A glutamate on one helix of the target, DNA-directed RNA polymerase subunit F, is the most distinctive residue of this site: all three CDRs of the starting nanobody reach it. The structures and binding outcomes described here are computed predictions, and none has been measured.

Target sequence: MSDKMSDKEFVDFATVRDLLLDARERRGELSYEQKVALFHAEWAASENRGGIKTDSAIFKLLVNSLAENEKLSKHPEVCAKIAELMPTRVEDVRVIIASKRIAMDTPEIEEIIDIVRKIIL

Starting nanobody: QLQLVESGGGLVQAGGSMRLSCAASRNIDLFSVGWHRQAPGKQRELVAKILVGSITYADSVKGRFTISRDNTKNTVYLQMNSLKVEDTAVYYCAARDLETAEYYWGQGTQVTVSS

Predicted structure:
Amino acid sequence: MSDKMSDKEFVDFATVRDLLLDARERRGELSYEQKVALFHAEWAASENRGGIKTDSAIFKLLVNSLAENEKLSKHPEVCAKIAELMPTRVEDVRVIIASKRIAMDTPEIEEIIDIVRKIIL
Amino acid sequence: QLQLVESGGGLVQAGGSMRLSCAASRNIDLFSVGWHRQAPGKQRELVAKILVGSITYADSVKGRFTISRDNTKNTVYLQMNSLKVEDTAVYYCAARDLETAEYYWGQGTQVTVSS
């Protein structure tokens, strides 16, 4: 993570992903900001994302907006997964949050879907 | 590099109304902006928060307070109705840049609700 500067950063996200994974292996844990950077690099290096193309700015905006939810802020990996999959149905969000045992009722889940819809539309 | 200036506070009788304003020094379309309050001897608590796709209220103010945003003026408002003595506090505007995750706080404005 030696990057400094402007919009013309070194943008090989697969290289950034691998550097962060190597740091995690050597140190055992990443900071919150490093976890977000890793999830962003994994997302950006991915070639397939369903029928909706998302640039890196929108992905970051989604992750940060979802983290405004108190329950999701504790799980940056869940924020990243929601930003990656862009779910529009309650049951799709339930599957994503169930793996981390995050308890949300239907109105809470609908608020998350509203965030996704407003940002991508 | 974002400045937030609160205004509109003061003294009001219980049952009355008051509107707070939070003027931002630049465009806040990609910010989460909200109001927190701190009563004497208590911890600061979230009152209301607005971002694209989401508005959040503390349970104690639901139905009485309304947060809104005027993007042409880079300003967020808190309309406070049916005020109670327990609403007395210093109210702070806070914003989080949704692109960078940086936080910014105003200096606060006093709201005093008298019986």

Numbering runs sequentially along each chain rather than by an antibody scheme, which makes that glutamate target E68. Target residues are labelled as such, and all others belong to the binder. Each design is built from and compared with the reference, meaning the best design so far, beginning with the starting nanobody.

## Design 1: L98H

L98 in CDR3 lies against target N64 and E68, and its backbone hydrogen-bonds to that asparagine. With histidine here, the design ranks worse and leucine stays. The variant has no reliable placement on the target, so it is only an inference that a polar ring fits less well than an aliphatic side chain.

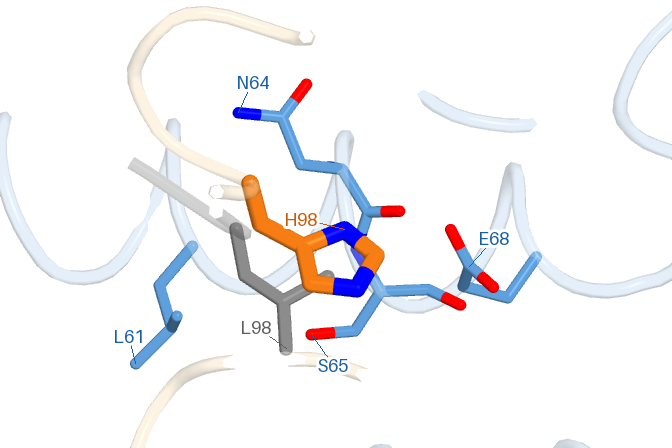
L98H overlaid on the reference pose near target L61, N64, S65 and E68, with the old side chain gray, the new one orange and target residues blue. Here and below, any dashes link polar atoms that lie close in one sampled model; the text counts only contacts that most of the models share.

## Design 2: S32Y

S32 in CDR1, which touches and hydrogen-bonds to target E68, becomes tyrosine. The result is a predicted loss, and the edit is dropped. The binding geometry is uncertain, but tyrosine probably cannot put its hydroxyl where the much shorter serine does.

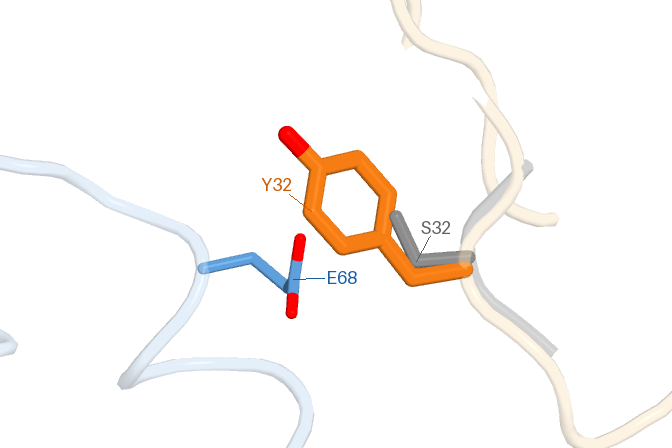
S32Y overlaid on the reference pose beside target E68.

## Design 3: S54I

Isoleucine replaces S54 in CDR2, which hydrogen-bonds to target E111 and rests on target I115. This design ranks far better and becomes the reference.

I54 sits against target D114, I115 and K118. The nanobody shifts, giving up L30's contact with target L61, along with S32's packing on target E68 and K49's hydrogen bond to that residue's backbone. Covering the nonpolar surface around target I115 seems to be worth more than these contacts and the serine's hydrogen bond together.

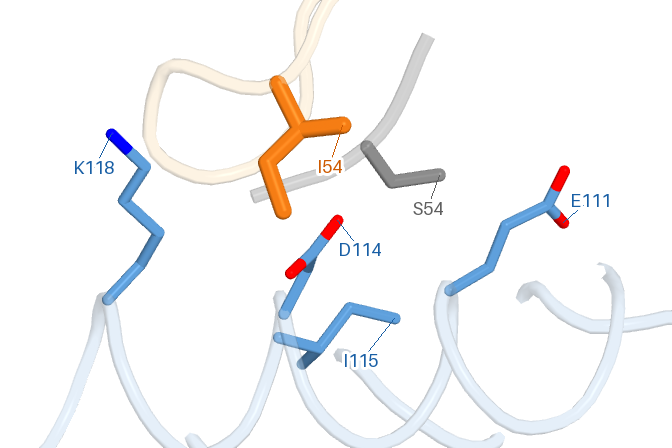
S54I with target E111, D114, I115 and K118.

## Design 4: R96S

R96 in CDR3 forms a salt bridge with target E68 and a hydrogen bond to the backbone of target N64. Shortening it to serine brings a large predicted loss, so arginine is retained. No dependable pose emerges; serine has no charge and presumably lacks the reach for either interaction.

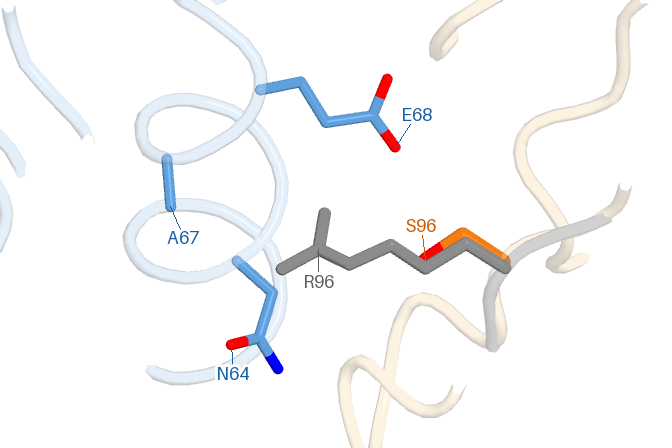
R96S overlaid on the reference pose near target N64, A67 and E68.

## Design 5: K49N

K49 in CDR2 supplies the other salt bridge to target E68. The asparagine variant ranks far worse and is set aside, with its position on the target unresolved. Taken with R96S, this suggests that the glutamate needs both positive partners.

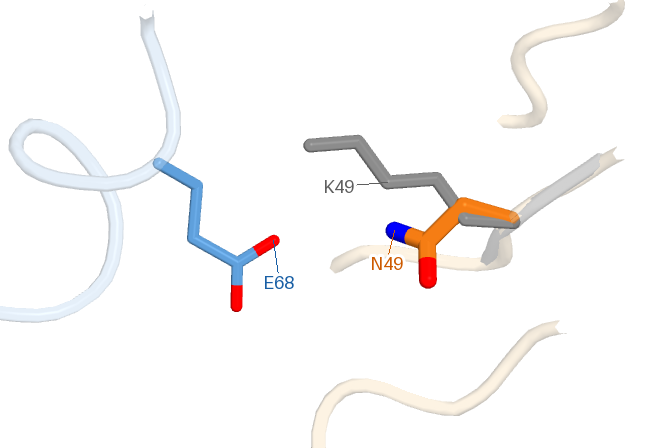
K49N overlaid on the reference pose next to target E68.

## Design 6: Y103R

Y103 in CDR3 has no consistent contact with the target. Changing it to arginine leaves the ranking about level, and the reference stands. R103 only grazes target E68, while R96 gains packing on that glutamate and E99 gains a backbone hydrogen bond to target N64. A third positive charge may be too peripheral to matter.

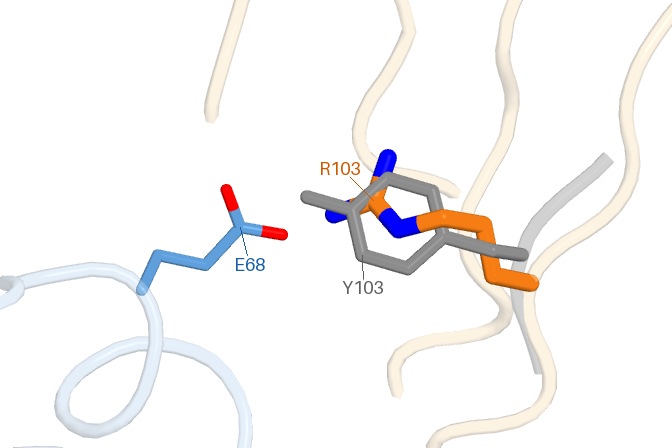
Y103R and target E68.

## Design 7: L51F

L51 in CDR2 contacts target S65, E68 and I115. Phenylalanine gives a predicted gain and joins I54 in the reference.

The ring keeps target E68 and I115, while S32 regains its packing on that glutamate and K49 its hydrogen bond to the backbone. V52 and I54 lose contact with target K118. The larger, flatter side chain may seat the nanobody better around target E68.

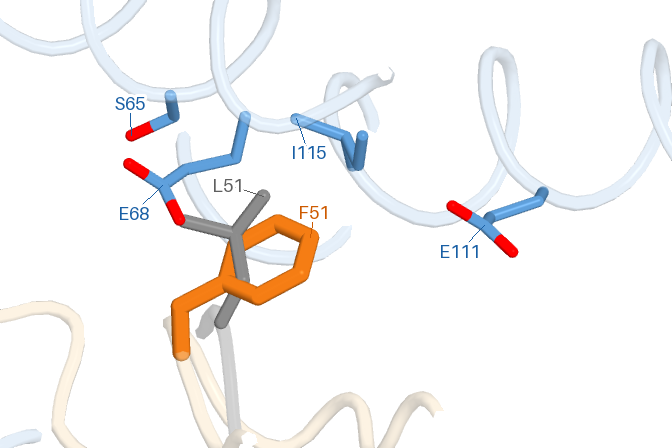
L51F near target S65, E68, E111 and I115, with the earlier binder overlaid on the new pose.

## Design 8: D29K

D29 in CDR1 just brushes target Y32 and K35. Reversing its charge with lysine makes little difference to the ranking, so aspartate stays. K29 finds no steady partner, which fits a position at the rim that contributes little.

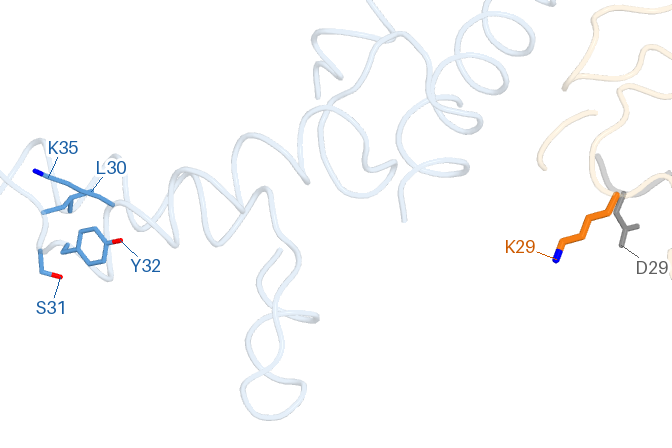
D29K with target L30, S31, Y32 and K35.

## Design 9: L98N

L98 now nestles against target L61, N64 and E68, still with its backbone hydrogen bond to target N64. Asparagine, similar in size but polar, ranks far worse and is not kept.

N98 preserves both interactions with target N64 and hydrogen-bonds to target E68, but leaves target L61. The nanobody moves, picking up contacts through L30, F51 and V52 while losing S32's packing on target E68, K49's bond to its backbone, and V52's contact with target I119. As with histidine, a polar group appears to be a poor substitute for leucine's hydrophobic surface.

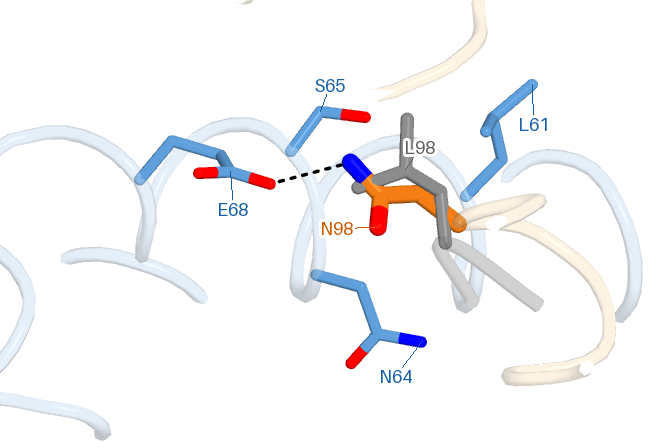
L98N among target L61, N64, S65 and E68.

## Design 10: D29N

This edit neutralizes D29, which lightly touches target Y32 and K35, while preserving its shape. The prediction is essentially unchanged, and the reference holds. N29 makes no lasting contact, though I54 recovers target K118. Negative, positive and neutral residues rank alike here, so charge seems unimportant in this background.

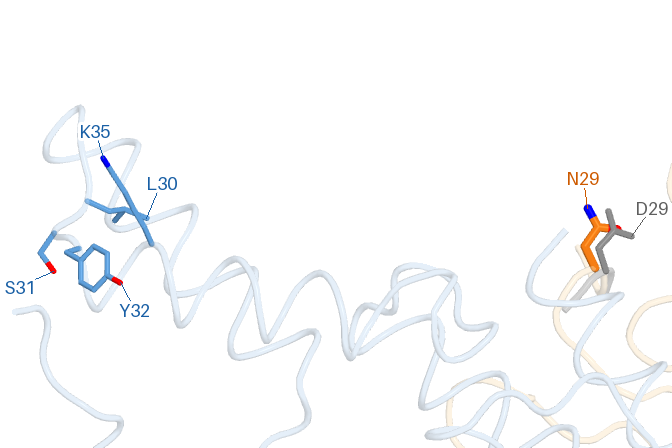
D29N beside target L30, S31, Y32 and K35.

## Design 11: E99L and Y103A

Two CDR3 residues change together: E99, which leans on target F39, becomes leucine, and Y103, now skimming target E68, becomes alanine. The pair ranks better, and both edits enter the reference.

L99 settles on target A57 and L61, whereas A103 has no regular contact. F51 picks up target S65 and I54 picks up target K118, while R96 loses packing against target N64. The new hydrophobic contact is a plausible cause, but this design alone cannot separate the two edits.

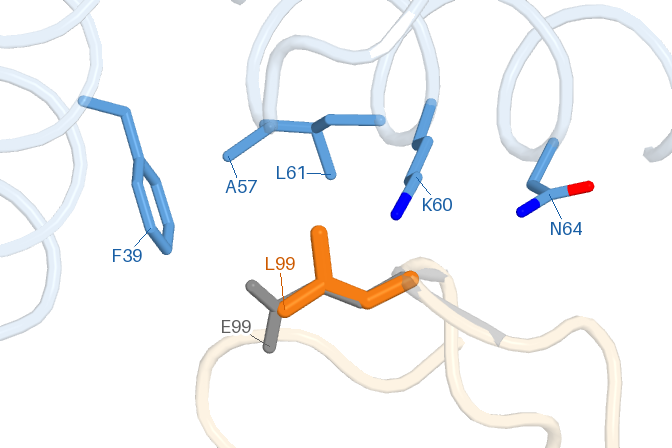
E99L with target F39, A57, K60, L61 and N64.

## Design 12: F51L and L99D

F51, touching target S65, E68 and I115, returns to leucine, and L99, on target A57 and L61, becomes aspartate. A large predicted loss follows, and neither edit is carried forward.

L51 reaches the same three residues, but D99 trades the hydrophobic patch for a backbone hydrogen bond to target N64. The pose changes, and target E68 again loses S32's packing and K49's bond to its backbone. Both edits may contribute, in unknown proportions.

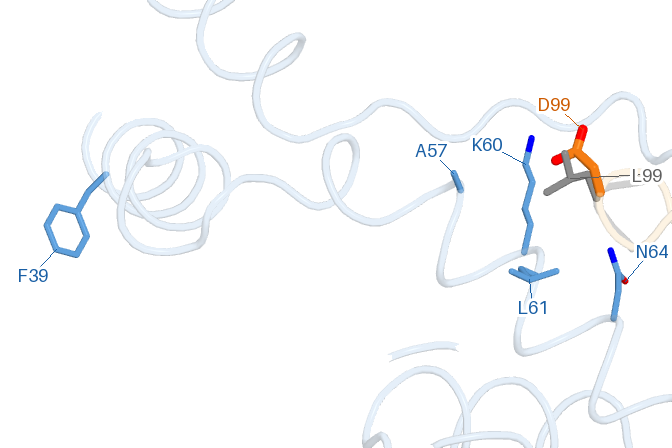
L99D near target F39, A57, K60, L61 and N64.

## Design 13: D29G and L98P

Glycine replaces D29, which in this reference forms a salt bridge with target K35. Proline replaces L98, which contacts target L61 and N64 and hydrogen-bonds to the latter through its backbone. The design ranks far worse and is discarded.

There is no trustworthy pose to inspect. Proline restricts the backbone and lacks an amide hydrogen, so it could disrupt CDR3. However, glycine removes a salt bridge and may loosen CDR1, so the loss cannot be assigned to either alone.

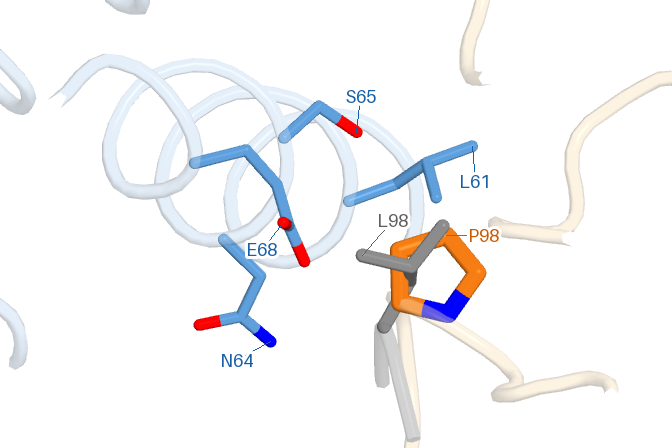
L98P overlaid on the reference pose near target L61, N64, S65 and E68.

## Design 14: L99E

L99, resting on target A57 and L61, goes back to glutamate while A103 remains. This is a predicted loss, so leucine stays.

E99 makes only glancing contact with target K60 and N64; F51 loses target S65, and I54 loses target K118. Because position 99 changes alone, this supports a contribution from leucine in Design 11, probably through covering the nonpolar patch.

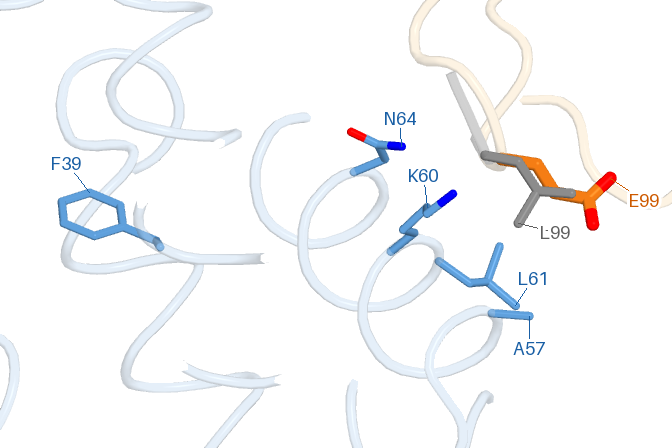
L99E alongside target F39, A57, K60, L61 and N64.

## Design 15: I54Y

I54 lies across target D114, I115 and K118. With tyrosine in its place the design ranks far worse, and the reference keeps isoleucine. Y54 contacts target E111, D114 and I115 but no longer target K118, and the nanobody is displaced. Since serine also ranks well below isoleucine, this spot seems to suit a medium-sized hydrophobic side chain.

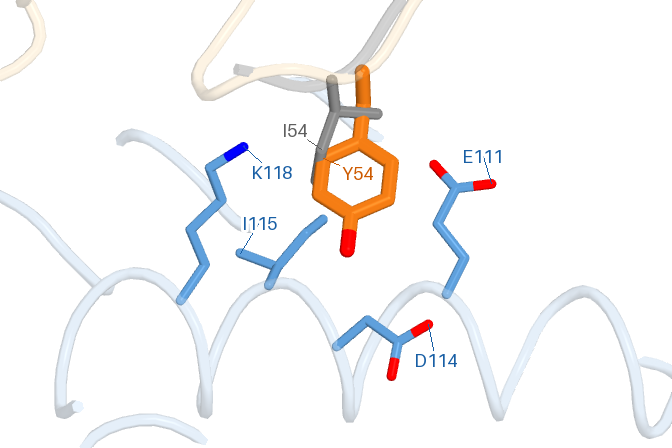
I54Y with target E111, D114, I115 and K118.

## Design 16: F51Y

This edit adds a hydroxyl to F51, whose ring meets target S65, E68 and I115. The two designs roughly tie, so phenylalanine remains. Y51 keeps target E68 and I115, loses target S65 and hydrogen-bonds to target E111. The shared aromatic ring is probably what counts, with the extra bond offering no clear net benefit.

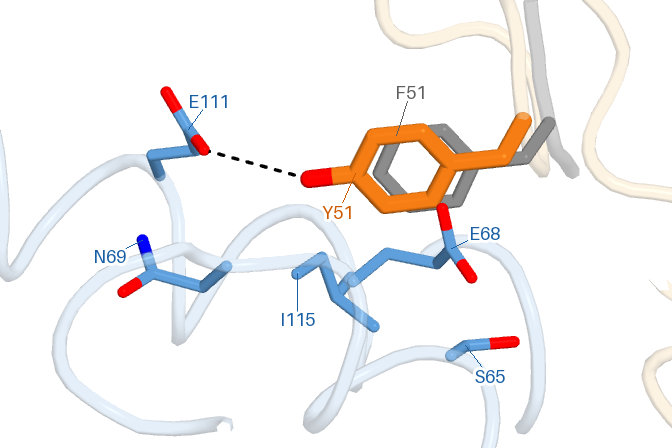
F51Y with target S65, E68, N69, E111 and I115.

## The best design and what the target wants

Design 11 is the best overall. It carries L51F, S54I, E99L and Y103A, ranks far better than the start, and has a confidently predicted interface.

Final sequence: QLQLVESGGGLVQAGGSMRLSCAASRNIDLFSVGWHRQAPGKQRELVAKIFVGIITYADSVKGRFTISRDNTKNTVYLQMNSLKVEDTAVYYCAARDLLTAEAYWGQGTQVTVSS

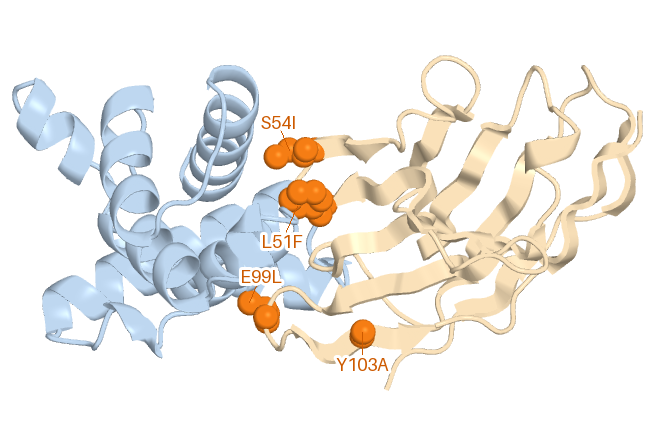
The whole final complex, with the target pale blue, the binder pale orange and side chains that differ from the start as orange spheres.

The predictions favor a polar core around target E68: salt bridges from both K49 and R96, plus a small hydrogen-bonding serine at binder position 32.

On either side, they favor hydrophobic contact. In CDR2, that means an aromatic ring at 51 spanning target E68 and I115, and isoleucine at 54 against target D114, I115 and K118. In CDR3, it means leucines at 98 and 99 covering target A57, L61 and N64. Binder N27, L30 and V52 also contact the target in the final model, but their preferences are untested. Positions 29 and 103 appear tolerant of the single edits tried.

The predictions disfavor removing either positive partner of target E68, placing a bulky tyrosine at 32 or 54, and putting polar or acidic side chains at 98 or 99. Proline at 98 is suspect too, although it appears only alongside another edit. At the hydrophobic positions, a well-fitting nonpolar surface is expected to do more for binding than an extra hydrogen bond.